# Editing a nanobody against a FabA/FabZ dehydratase

A methionine on a β-strand, with hydrophobic helix residues beside it, marks the site on this target, the beta-hydroxyacyl-(acyl-carrier-protein) dehydratase FabA/FabZ from Desulfuromonas.

Target sequence: MTSPVRNEILHSSCTDLRIEQDTAEQSFVLSEAFIGFSGHFPGYPIVPGVIQVLMAQIVAEQAGLVSQSPQAMQRAKFHRQLRPQERIVVRCTAKTVRGKSVIDAALLVDDELASTFWLTLA

Starting nanobody: QVQLVESGGGLVQAGGSLRLSCAASGSTSDALQMGWYRQAPGKQRELVAAILLGNMLYYADSVKGRFTLSRDNAKNTVYLQMNSLKPEDTAVYYCNVGRARDYWGQGTQVTVSS

Predicted complex (target, then binder):
């Protein structure tokens, strides 16, 4: 299941991956037909939290910010819903916090934070 | 075509423990999310704990360190071990499997008395 969803996310990118120092960014536009929107209420699809996590994981992996797949999500905050057709900027910053590698993920629309979370090795 | 049956709820005094079980009928191999939500009276349903993307663990801040999510693939069952229970954990707990479509159990009541 994750492979078809991952591929659709990859094909929804609308910018090249940009990497500066420890930060990577890429933008995506998900169509209303995106397979990650399951048996959804007509007329108001939203991007599920797990899809937002997958988008961040994809950006971090493509940028080489992680050597292993993250094992936990922490400090998740979802400030607003994300909708199909919005240009979503996914920003991942590699950090070390108390000796642990952390990916600090942010998703933005029109330069405003929509969600933030950390991806960590358990 | 996934049916979810929860069990293990009940009444317990604060500081006590309960173990919730969710047995799935049908394949869950394509699930993006498997876990537990809860809903207290007059509140919105909130995600408590989940296995995301097959292997990533999430716990709500309010339960981290007290609740443990685990899975038995042979029995197609997900467990929530709830320790150090507090009255604010009182809610109906729902098993969830998220795929192309979300599947939900009927819910199991957990009541923690002070």
């Amino acid at each position: 299941m994750t492979s078809p969803v991952r591929n659709e996310i990859l094909h929804s990118s609308c910018t090249d991956l940009r990497i500066e120092q420890d930060t990577a960014e890429q933008s995506f536009v998900l169509s209303e037909a995106f397979i990650g929107f399951s048996g959804h209420f007509p007329g108001y699809p939203i991007v599920p939290g797990v899809i937002q996590v997958l988008m961040a994981q994809i950006v971090a992996e493509q940028a080489g910010l992680v050597s292993q797949s993250p094992q936990a999500m922490q400090r998740a905050k979802f400030h607003r819903q994300l909708r199909p057709q919005e240009r979503i900027v996914v920003r991942c910053t590699a950090k070390t916090v108390r000796g642990k590698s952390v990916i600090d993920a942010a998703l933005l629309v029109d330069d405003e934070l929509a969600s933030t979370f950390w991806l960590t090795l358990a | 075509q996934v049916q979810l049956v929860e069990s293990g709820g009940g009444l317990v005094q604060a500081g006590g423990s309960l173990r919730l079980s969710c047995a799935a009928s049908g394949s869950t191999s394509d699930a993006l999310q498997m876990g537990w939500y809860r809903q207290a009276p007059g509140k919105q349903r909130e995600l408590v704990a989940a296995i995301l993307l097959g292997n990533m663990l999430y716990y709500a801040d309010s339960v981290k360190g007290r609740f443990t999510l685990s899975r038995d693939n042979a029995k197609n069952t997900v467990y929530l071990q709830m320790n150090s229970l507090k009255p604010e954990d009182t809610a109906v707990y729902y098993c969830n499997v998220g795929r192309a479509r979300d599947y939900w159990g009927q819910g199991t009541q957990v009541t923690v008395s002070s």

Residues are numbered sequentially along each chain, not by an antibody scheme. All structures and outcomes here come from computational prediction rather than measurement.

That methionine is the target's Met73. In the starting model, the binder's CDR2 loop surrounds it with Leu52, Met56 and Tyr58, while binder Leu57 pairs with the strand through backbone hydrogen bonds. Binder Leu32, Leu52 and Leu53 meet the target helix at Val50, and CDR3 reaches a target loop at Ser38. Each step edits the incumbent, the best binder design so far.

1. What happens with Leu32→Asn, Leu57→Trp and Arg101→Gln? The modelled interface deteriorates sharply, and the binder can no longer be placed reliably. Leu32 in CDR1 rests on target Val50, a nonpolar partner poorly suited to asparagine. Binder Leu57 bonds to the backbone of target Gln71 and Met73, while binder Arg101 only grazes target Ser38 and Gly39. Any of the edits could be responsible.

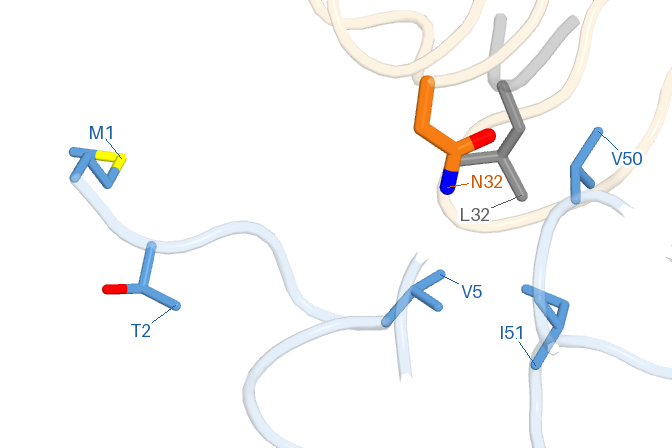
Leu32→Asn is shown with the old side chain in gray, the new one in orange and target residues, including Val5, Val50 and Ile51, in blue. Dashes in these pictures mark polar contacts in a single prediction; the discussion ignores those that don't recur across predictions.

2. How does the design fare with Gln33→Leu, Leu57→Ile and Ala100→Ser? Computed binding goes down steeply, leaving no dependable pose. In the incumbent, Gln33 brushes target Val50, and Ala100 uses its backbone to hydrogen-bond with target Ser38. Binder Leu57 also binds through its backbone. New side chains could disturb such bonds indirectly, but the contacts offer no clear explanation.

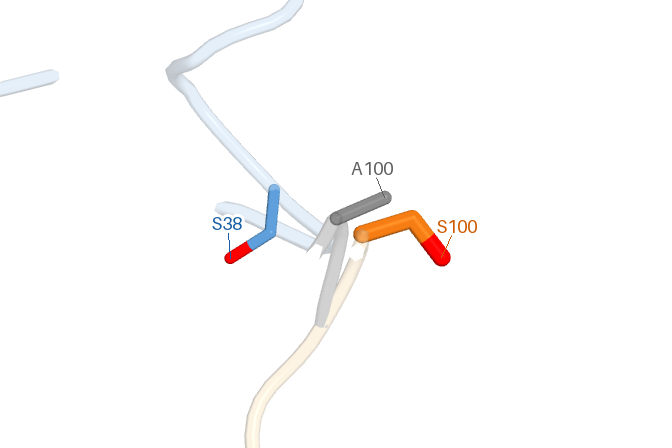
Ala100→Ser is shown beside target Ser38, with the variant laid onto the earlier pose.

3. What do Leu32→Phe, Gln33→Arg and Leu53→Ile do together? They are predicted to be very damaging. All three original residues lie near target Val50, and binder Leu53 also covers target Val53 and Leu54. A ring, a charge and a differently branched side chain may be too much for this hydrophobic helix face, though the variant's pose is too uncertain to tell.

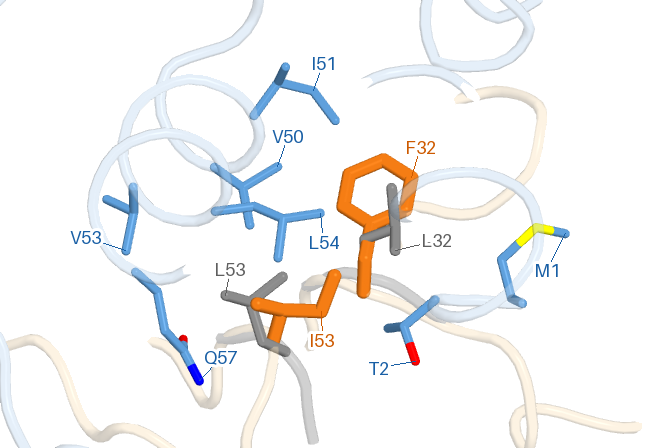
Leu32→Phe and Leu53→Ile are laid onto the earlier pose near target Val50, Val53 and Leu54.

4. What follows from Leu52→Ile and Tyr58→Lys? The variant is expected to be a much weaker binder, with no settled placement. Both original CDR2 residues press against target Met73, and Leu52 also reaches target Val50. Aromatic rings pack well against methionine, so a charged lysine may be a poor substitute, but the altered branching of isoleucine could matter too.

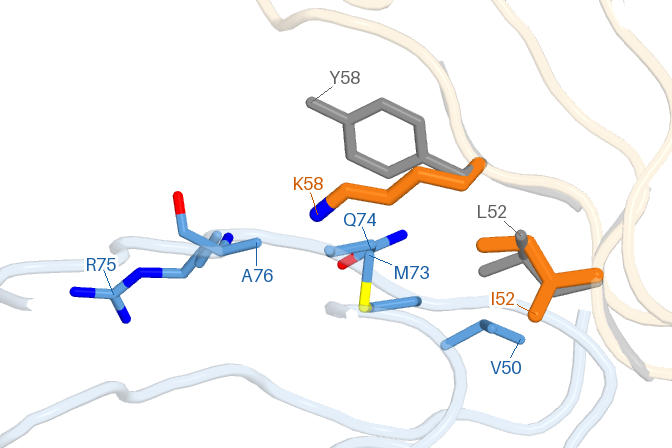
Leu52→Ile and Tyr58→Lys are laid onto the earlier pose near target Val50, Met73 and Arg75.

5. How do Met56→Ile and Ala100→Thr affect the design? The modelled interface improves, and both edits enter the incumbent. Binder Ile56 keeps methionine's contacts with target Pro70, Ala72 and Met73 but gives up target Val53, Gln71 and Leu119. Binder Thr100 lies against target Ile35, in place of alanine's hydrogen bonds to target Ser38. A less flexible side chain on the strand may help, as may the new CDR3 packing, but neither edit is tested alone.

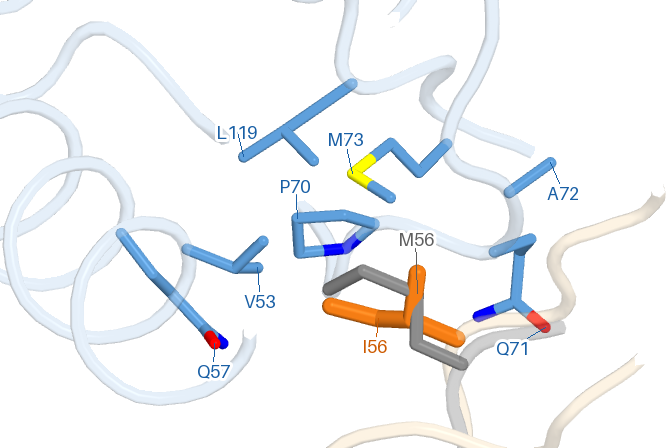
Met56→Ile is shown with target Val53, Pro70, Ala72, Met73 and Leu119.

6. What does Leu52→Arg do by itself? Computed binding goes far down. The leucine bridges target Val50 and Met73, whereas the arginine variant finds no convincing pose. The likely reason is that a charged group pays heavily to shed water between nonpolar side chains that offer nothing in return.

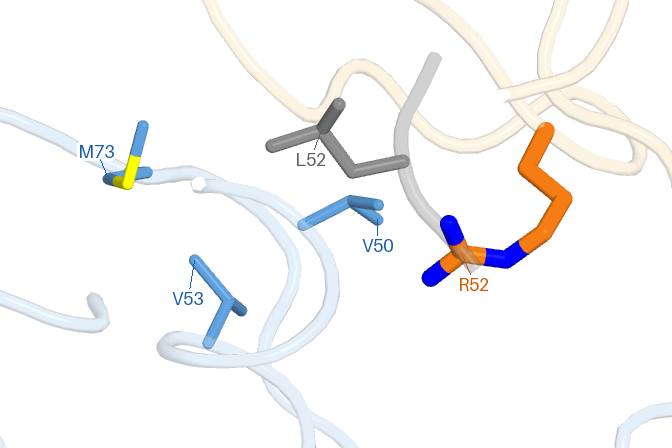
Leu52→Arg is laid onto the earlier pose beside target Val50, Val53 and Met73.

7. What comes of Asn55→Ser, Ile56→Tyr and Thr100→Leu? The combination is predicted to be severely damaging, and its binding geometry is unclear. In the incumbent, Asn55 hydrogen-bonds to the backbone of target Pro70, Ile56 sits along the strand, and Thr100 meets target Ile35. Serine may be too short for that bond, and the larger replacements may upset the packing.

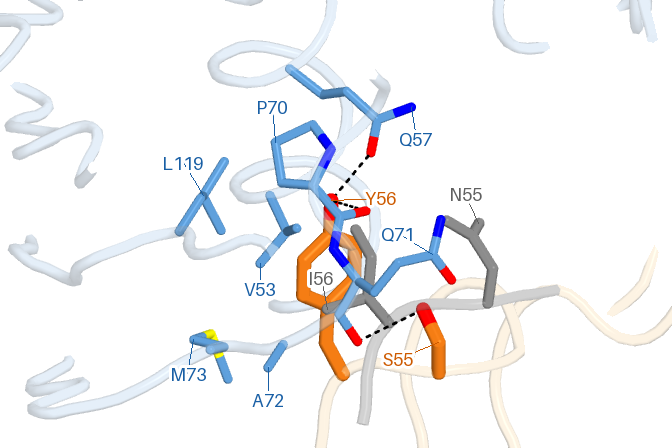
Ile56→Tyr and Asn55→Ser are shown with the target stretch from Pro70 to Met73.

8. How does Arg99→Leu in CDR3 turn out? This edit is predicted to be advantageous and is carried forward. Neither side chain makes a lasting contact with the target, so direct interactions do not explain the gain. An effect on the loop's shape or charge is one possibility.

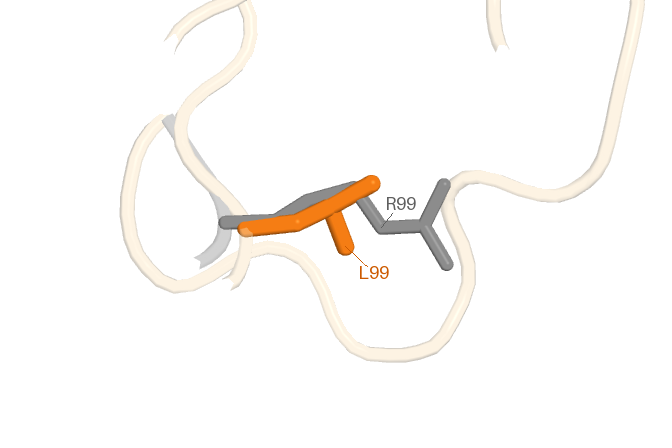
Arg99→Leu is shown with no target residue close enough to draw.

9. What is the effect of Thr28→Ile, Gly54→Gln and Gly98→Leu? The result is expected to be a stronger binder and becomes the incumbent. None of the original residues touches the target consistently, and among the replacements only Leu98 does, skimming target Val50. Elsewhere, binder Leu32 and Thr100 gain packing against target Met1. This suggests an indirect adjustment of the loops, which cannot be credited to any one edit.

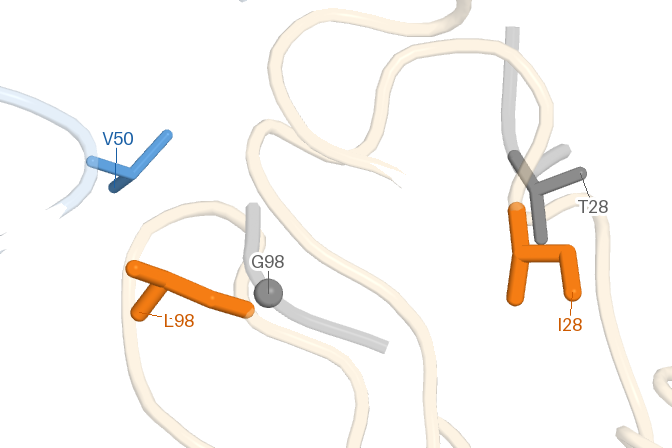
Gly98→Leu and Thr28→Ile are shown with target Val50.

10. What happens when Ile56→Ser is the only edit? The modelled interface deteriorates greatly. Serine still touches target Met73 and hydrogen-bonds to its backbone, but loses target Pro70 and Ala72. The binder moves, gaining hydrogen bonds from its Gln33 and Tyr37 to target Val50 and His40, respectively, while its Leu32, Leu52 and Leu53 part from target Met1, Met73 and Leu54. Isoleucine's nonpolar bulk seems to hold the pose in a way the new bonds cannot replace.

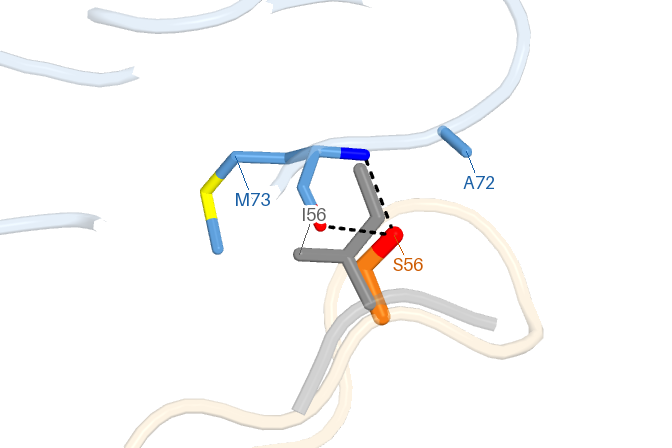
Ile56→Ser is shown by target Ala72 and Met73, with the old binder laid onto the new pose.

11. How does the design respond to Leu52→Val, Ile56→Val and Leu99→Ile? Computed binding goes down sharply, and no trustworthy pose emerges. Binder Leu52 and Ile56 both lie against target Met73, while Leu99 now has a glancing contact with target Met1. Each valine removes a carbon and may leave a gap, so staying hydrophobic appears insufficient, although the edits' separate effects are unknown.

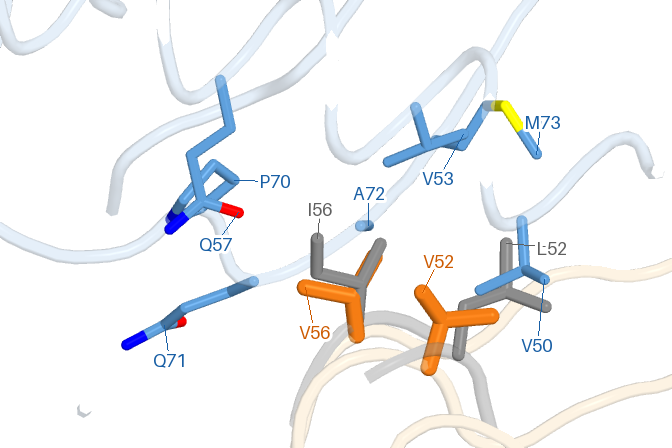
Ile56→Val and Leu52→Val are shown with target Val50, Pro70, Ala72 and Met73.

12. What results from Asp30→Met and Arg101→Gln? The pair is predicted to be tolerated, with essentially no change, and the incumbent stays. Binder position 30 only brushes target Met1 either way. Binder Gln101 keeps a faint contact with target Ser38 and loses the one with Gly39. Such marginal positions plausibly leave room for different chemistry, and new packing by binder Leu98 on target Ser38 and His40 brings no net gain.

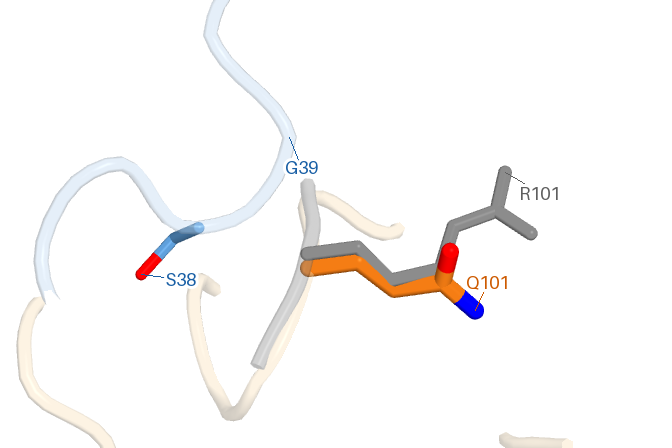
Arg101→Gln is shown beside target Ser38 and Gly39.

13. Where do Ile56→Phe, Leu57→Ile and Asp102→Tyr lead? This variant is expected to be a far weaker binder, and its position on the target is unresolved. The CDR2 edits alter both the side chain resting on the target strand and the residue paired with its backbone. The CDR3 edit removes an aspartate that hydrogen-bonds to target His40. Trouble could arise in either loop.

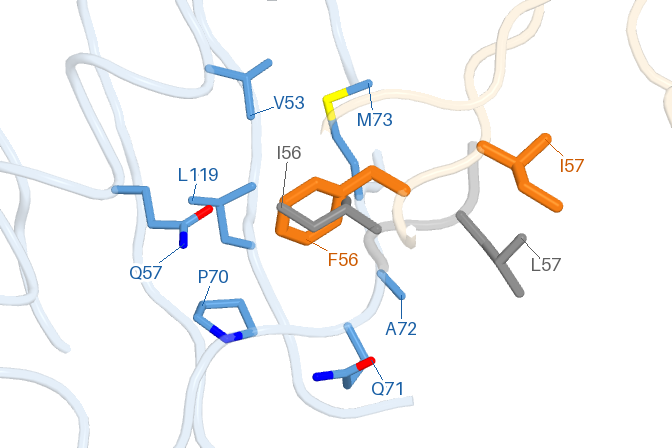
Ile56→Phe and Leu57→Ile are shown with target Pro70, Gln71, Ala72 and Met73.

14. What about Leu32→Tyr, Ile56→Leu and Leu99→Trp? Together they are predicted to be highly damaging. Binder Tyr32 keeps target Val5, trades Met1 for Ser3 and Val50, and hydrogen-bonds to that serine. Binder Leu56 touches target Gln71 instead of Met73, and Trp99 finds no stable partner. In the altered pose, binder Leu57 loses its backbone bonds to target Gln71 and Met73, which probably outweighs the new contacts.

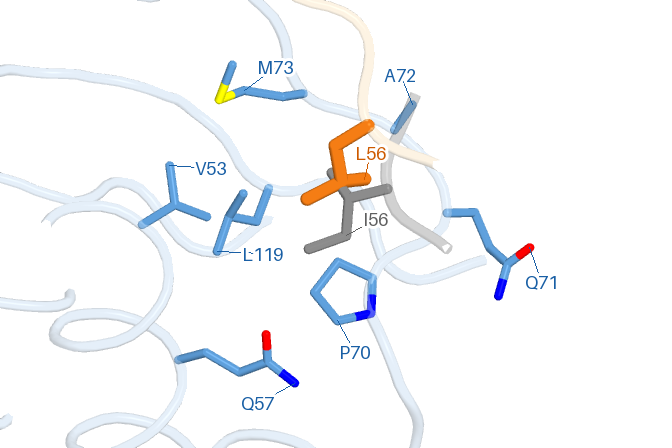
Ile56→Leu is shown with target Val53 and the stretch from Pro70 to Met73.

15. How do Leu53→Met, Asn55→Tyr and Ile56→Tyr play out? The modelled interface deteriorates badly. Binder Tyr56 extends its packing to target Val53, Gln71 and Leu119 and hydrogen-bonds to target Gln57 and the Pro70 backbone. However, binder Met53 loses target Val53, and Tyr55 leans on target Gln71 without asparagine's bond to Pro70. The binder shifts, separating its Leu52 from target Met73 and breaking its Leu57 bond to target Gln71. Rich contacts at one position apparently cannot offset a displaced loop.

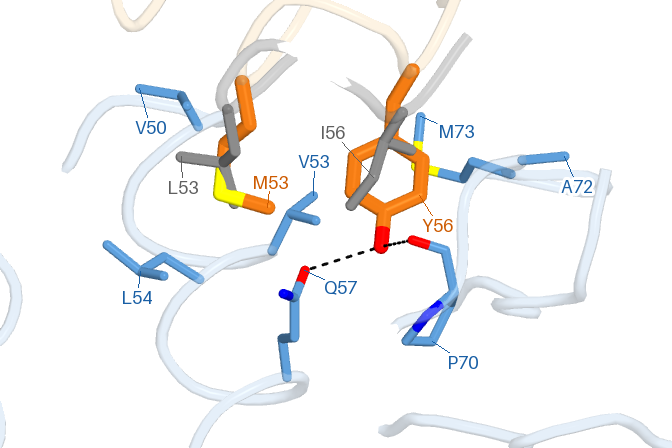
Ile56→Tyr and Leu53→Met are shown with target Val50, Val53, Leu54, Gln57 and Pro70.

16. What do Leu32→Ile and Thr100→Pro bring? Computed binding goes down. Binder Ile32 contacts target Val50 in place of Met1 and Val5, and binder Gln33 settles on Val50 too. Binder Pro100 meets target Val5 and Ile35, giving up threonine's packing on target Met1 and its backbone bond to target Ser38. Proline restricts the backbone and lacks an amide hydrogen, which may contribute, as may the loss of Met1 contact at both edited positions.

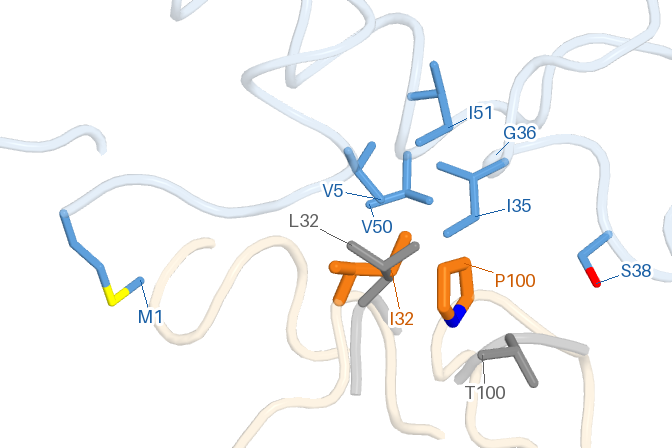
Leu32→Ile and Thr100→Pro are shown with target Met1, Val5, Ile35, Ser38 and Val50.

17. How does Ile56→Trp fare alone? The design is expected to be a much weaker binder. Isoleucine's fit against target Pro70, Ala72 and Met73 gives way to a complex that cannot be modelled with confidence. The large indole ring probably cannot lie there while CDR2 keeps its place on the strand.

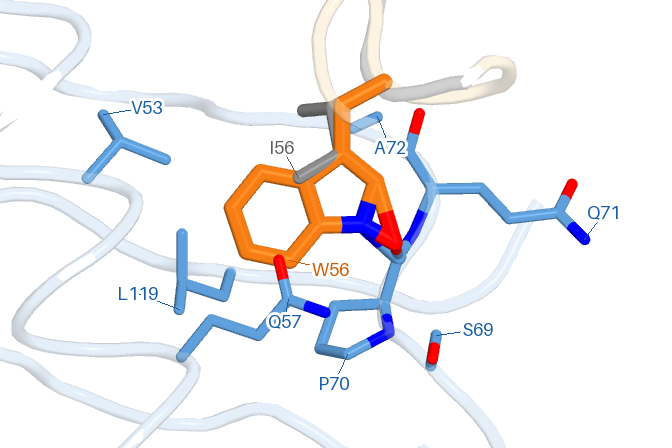
Ile56→Trp is shown with target Val53, Gln57, Pro70, Ala72 and Leu119.

18. What is the outcome of Leu52→Phe? The modelled interface deteriorates. Phenylalanine retains target Val50 and Met73 and adds Gly49 and Val53, but the binder changes position. Its Gln33 gains hydrogen bonds to the backbone of target Gly49 and Val50, while its Leu32 leaves target Met1 and its Leu57 unpairs from target Gln71 and Met73. The ring appears to gain room at the expense of strand pairing.

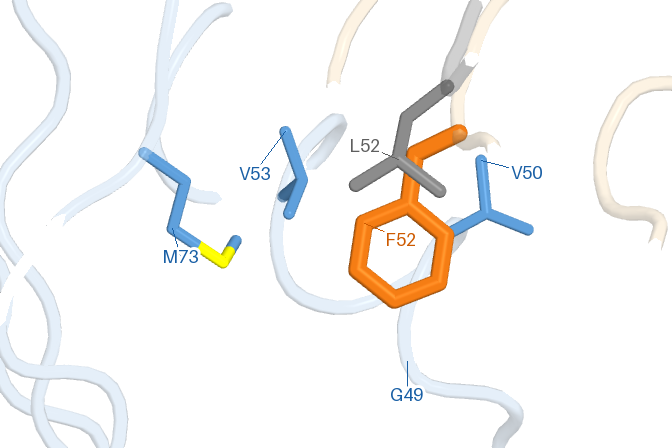
Leu52→Phe is shown with target Gly49, Val50, Val53 and Met73.

The best design overall is the incumbent from step 9, which is expected to be a far stronger binder than the start and has a confidently predicted interface. It carries Thr28→Ile, Gly54→Gln, Met56→Ile, Gly98→Leu, Arg99→Leu and Ala100→Thr.

Final nanobody: QVQLVESGGGLVQAGGSLRLSCAASGSISDALQMGWYRQAPGKQRELVAAILLQNILYYADSVKGRFTLSRDNAKNTVYLQMNSLKPEDTAVYYCNVLLTRDYWGQGTQVTVSS

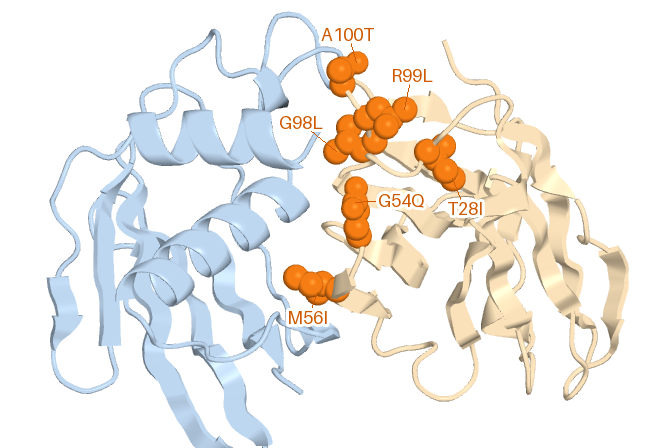
The whole final complex is shown with the target in pale blue, the binder in pale orange and the side chains that differ from the start as orange spheres.

Against this target, the predictions favor a CDR2 that pairs with the strand and fits aliphatic side chains around it. The backbone of binder Leu57 bonds to target Gln71 and Met73, and binder Asn55 bonds to the backbone of target Pro70. The clearest preferences are leucine at binder position 52, bridging target Val50 and Met73, and isoleucine at 56, against target Pro70, Ala72 and Met73. Binder Leu53 on the helix and Tyr58 on the methionine complete this patch, though neither is edited alone.

Around that core, the favored model places binder Leu32 on target Met1 and Val5, Thr100 on target Met1 with a backbone bond to Ser38, and Asp102 in a hydrogen bond with target His40. Leucine is preferred to arginine at binder position 99 despite little direct contact, while positions 30 and 101 look permissive. The predictions argue against arginine or phenylalanine at 52, a small polar or very bulky residue at 56, and edits that add local contacts while pulling CDR2 off the target strand.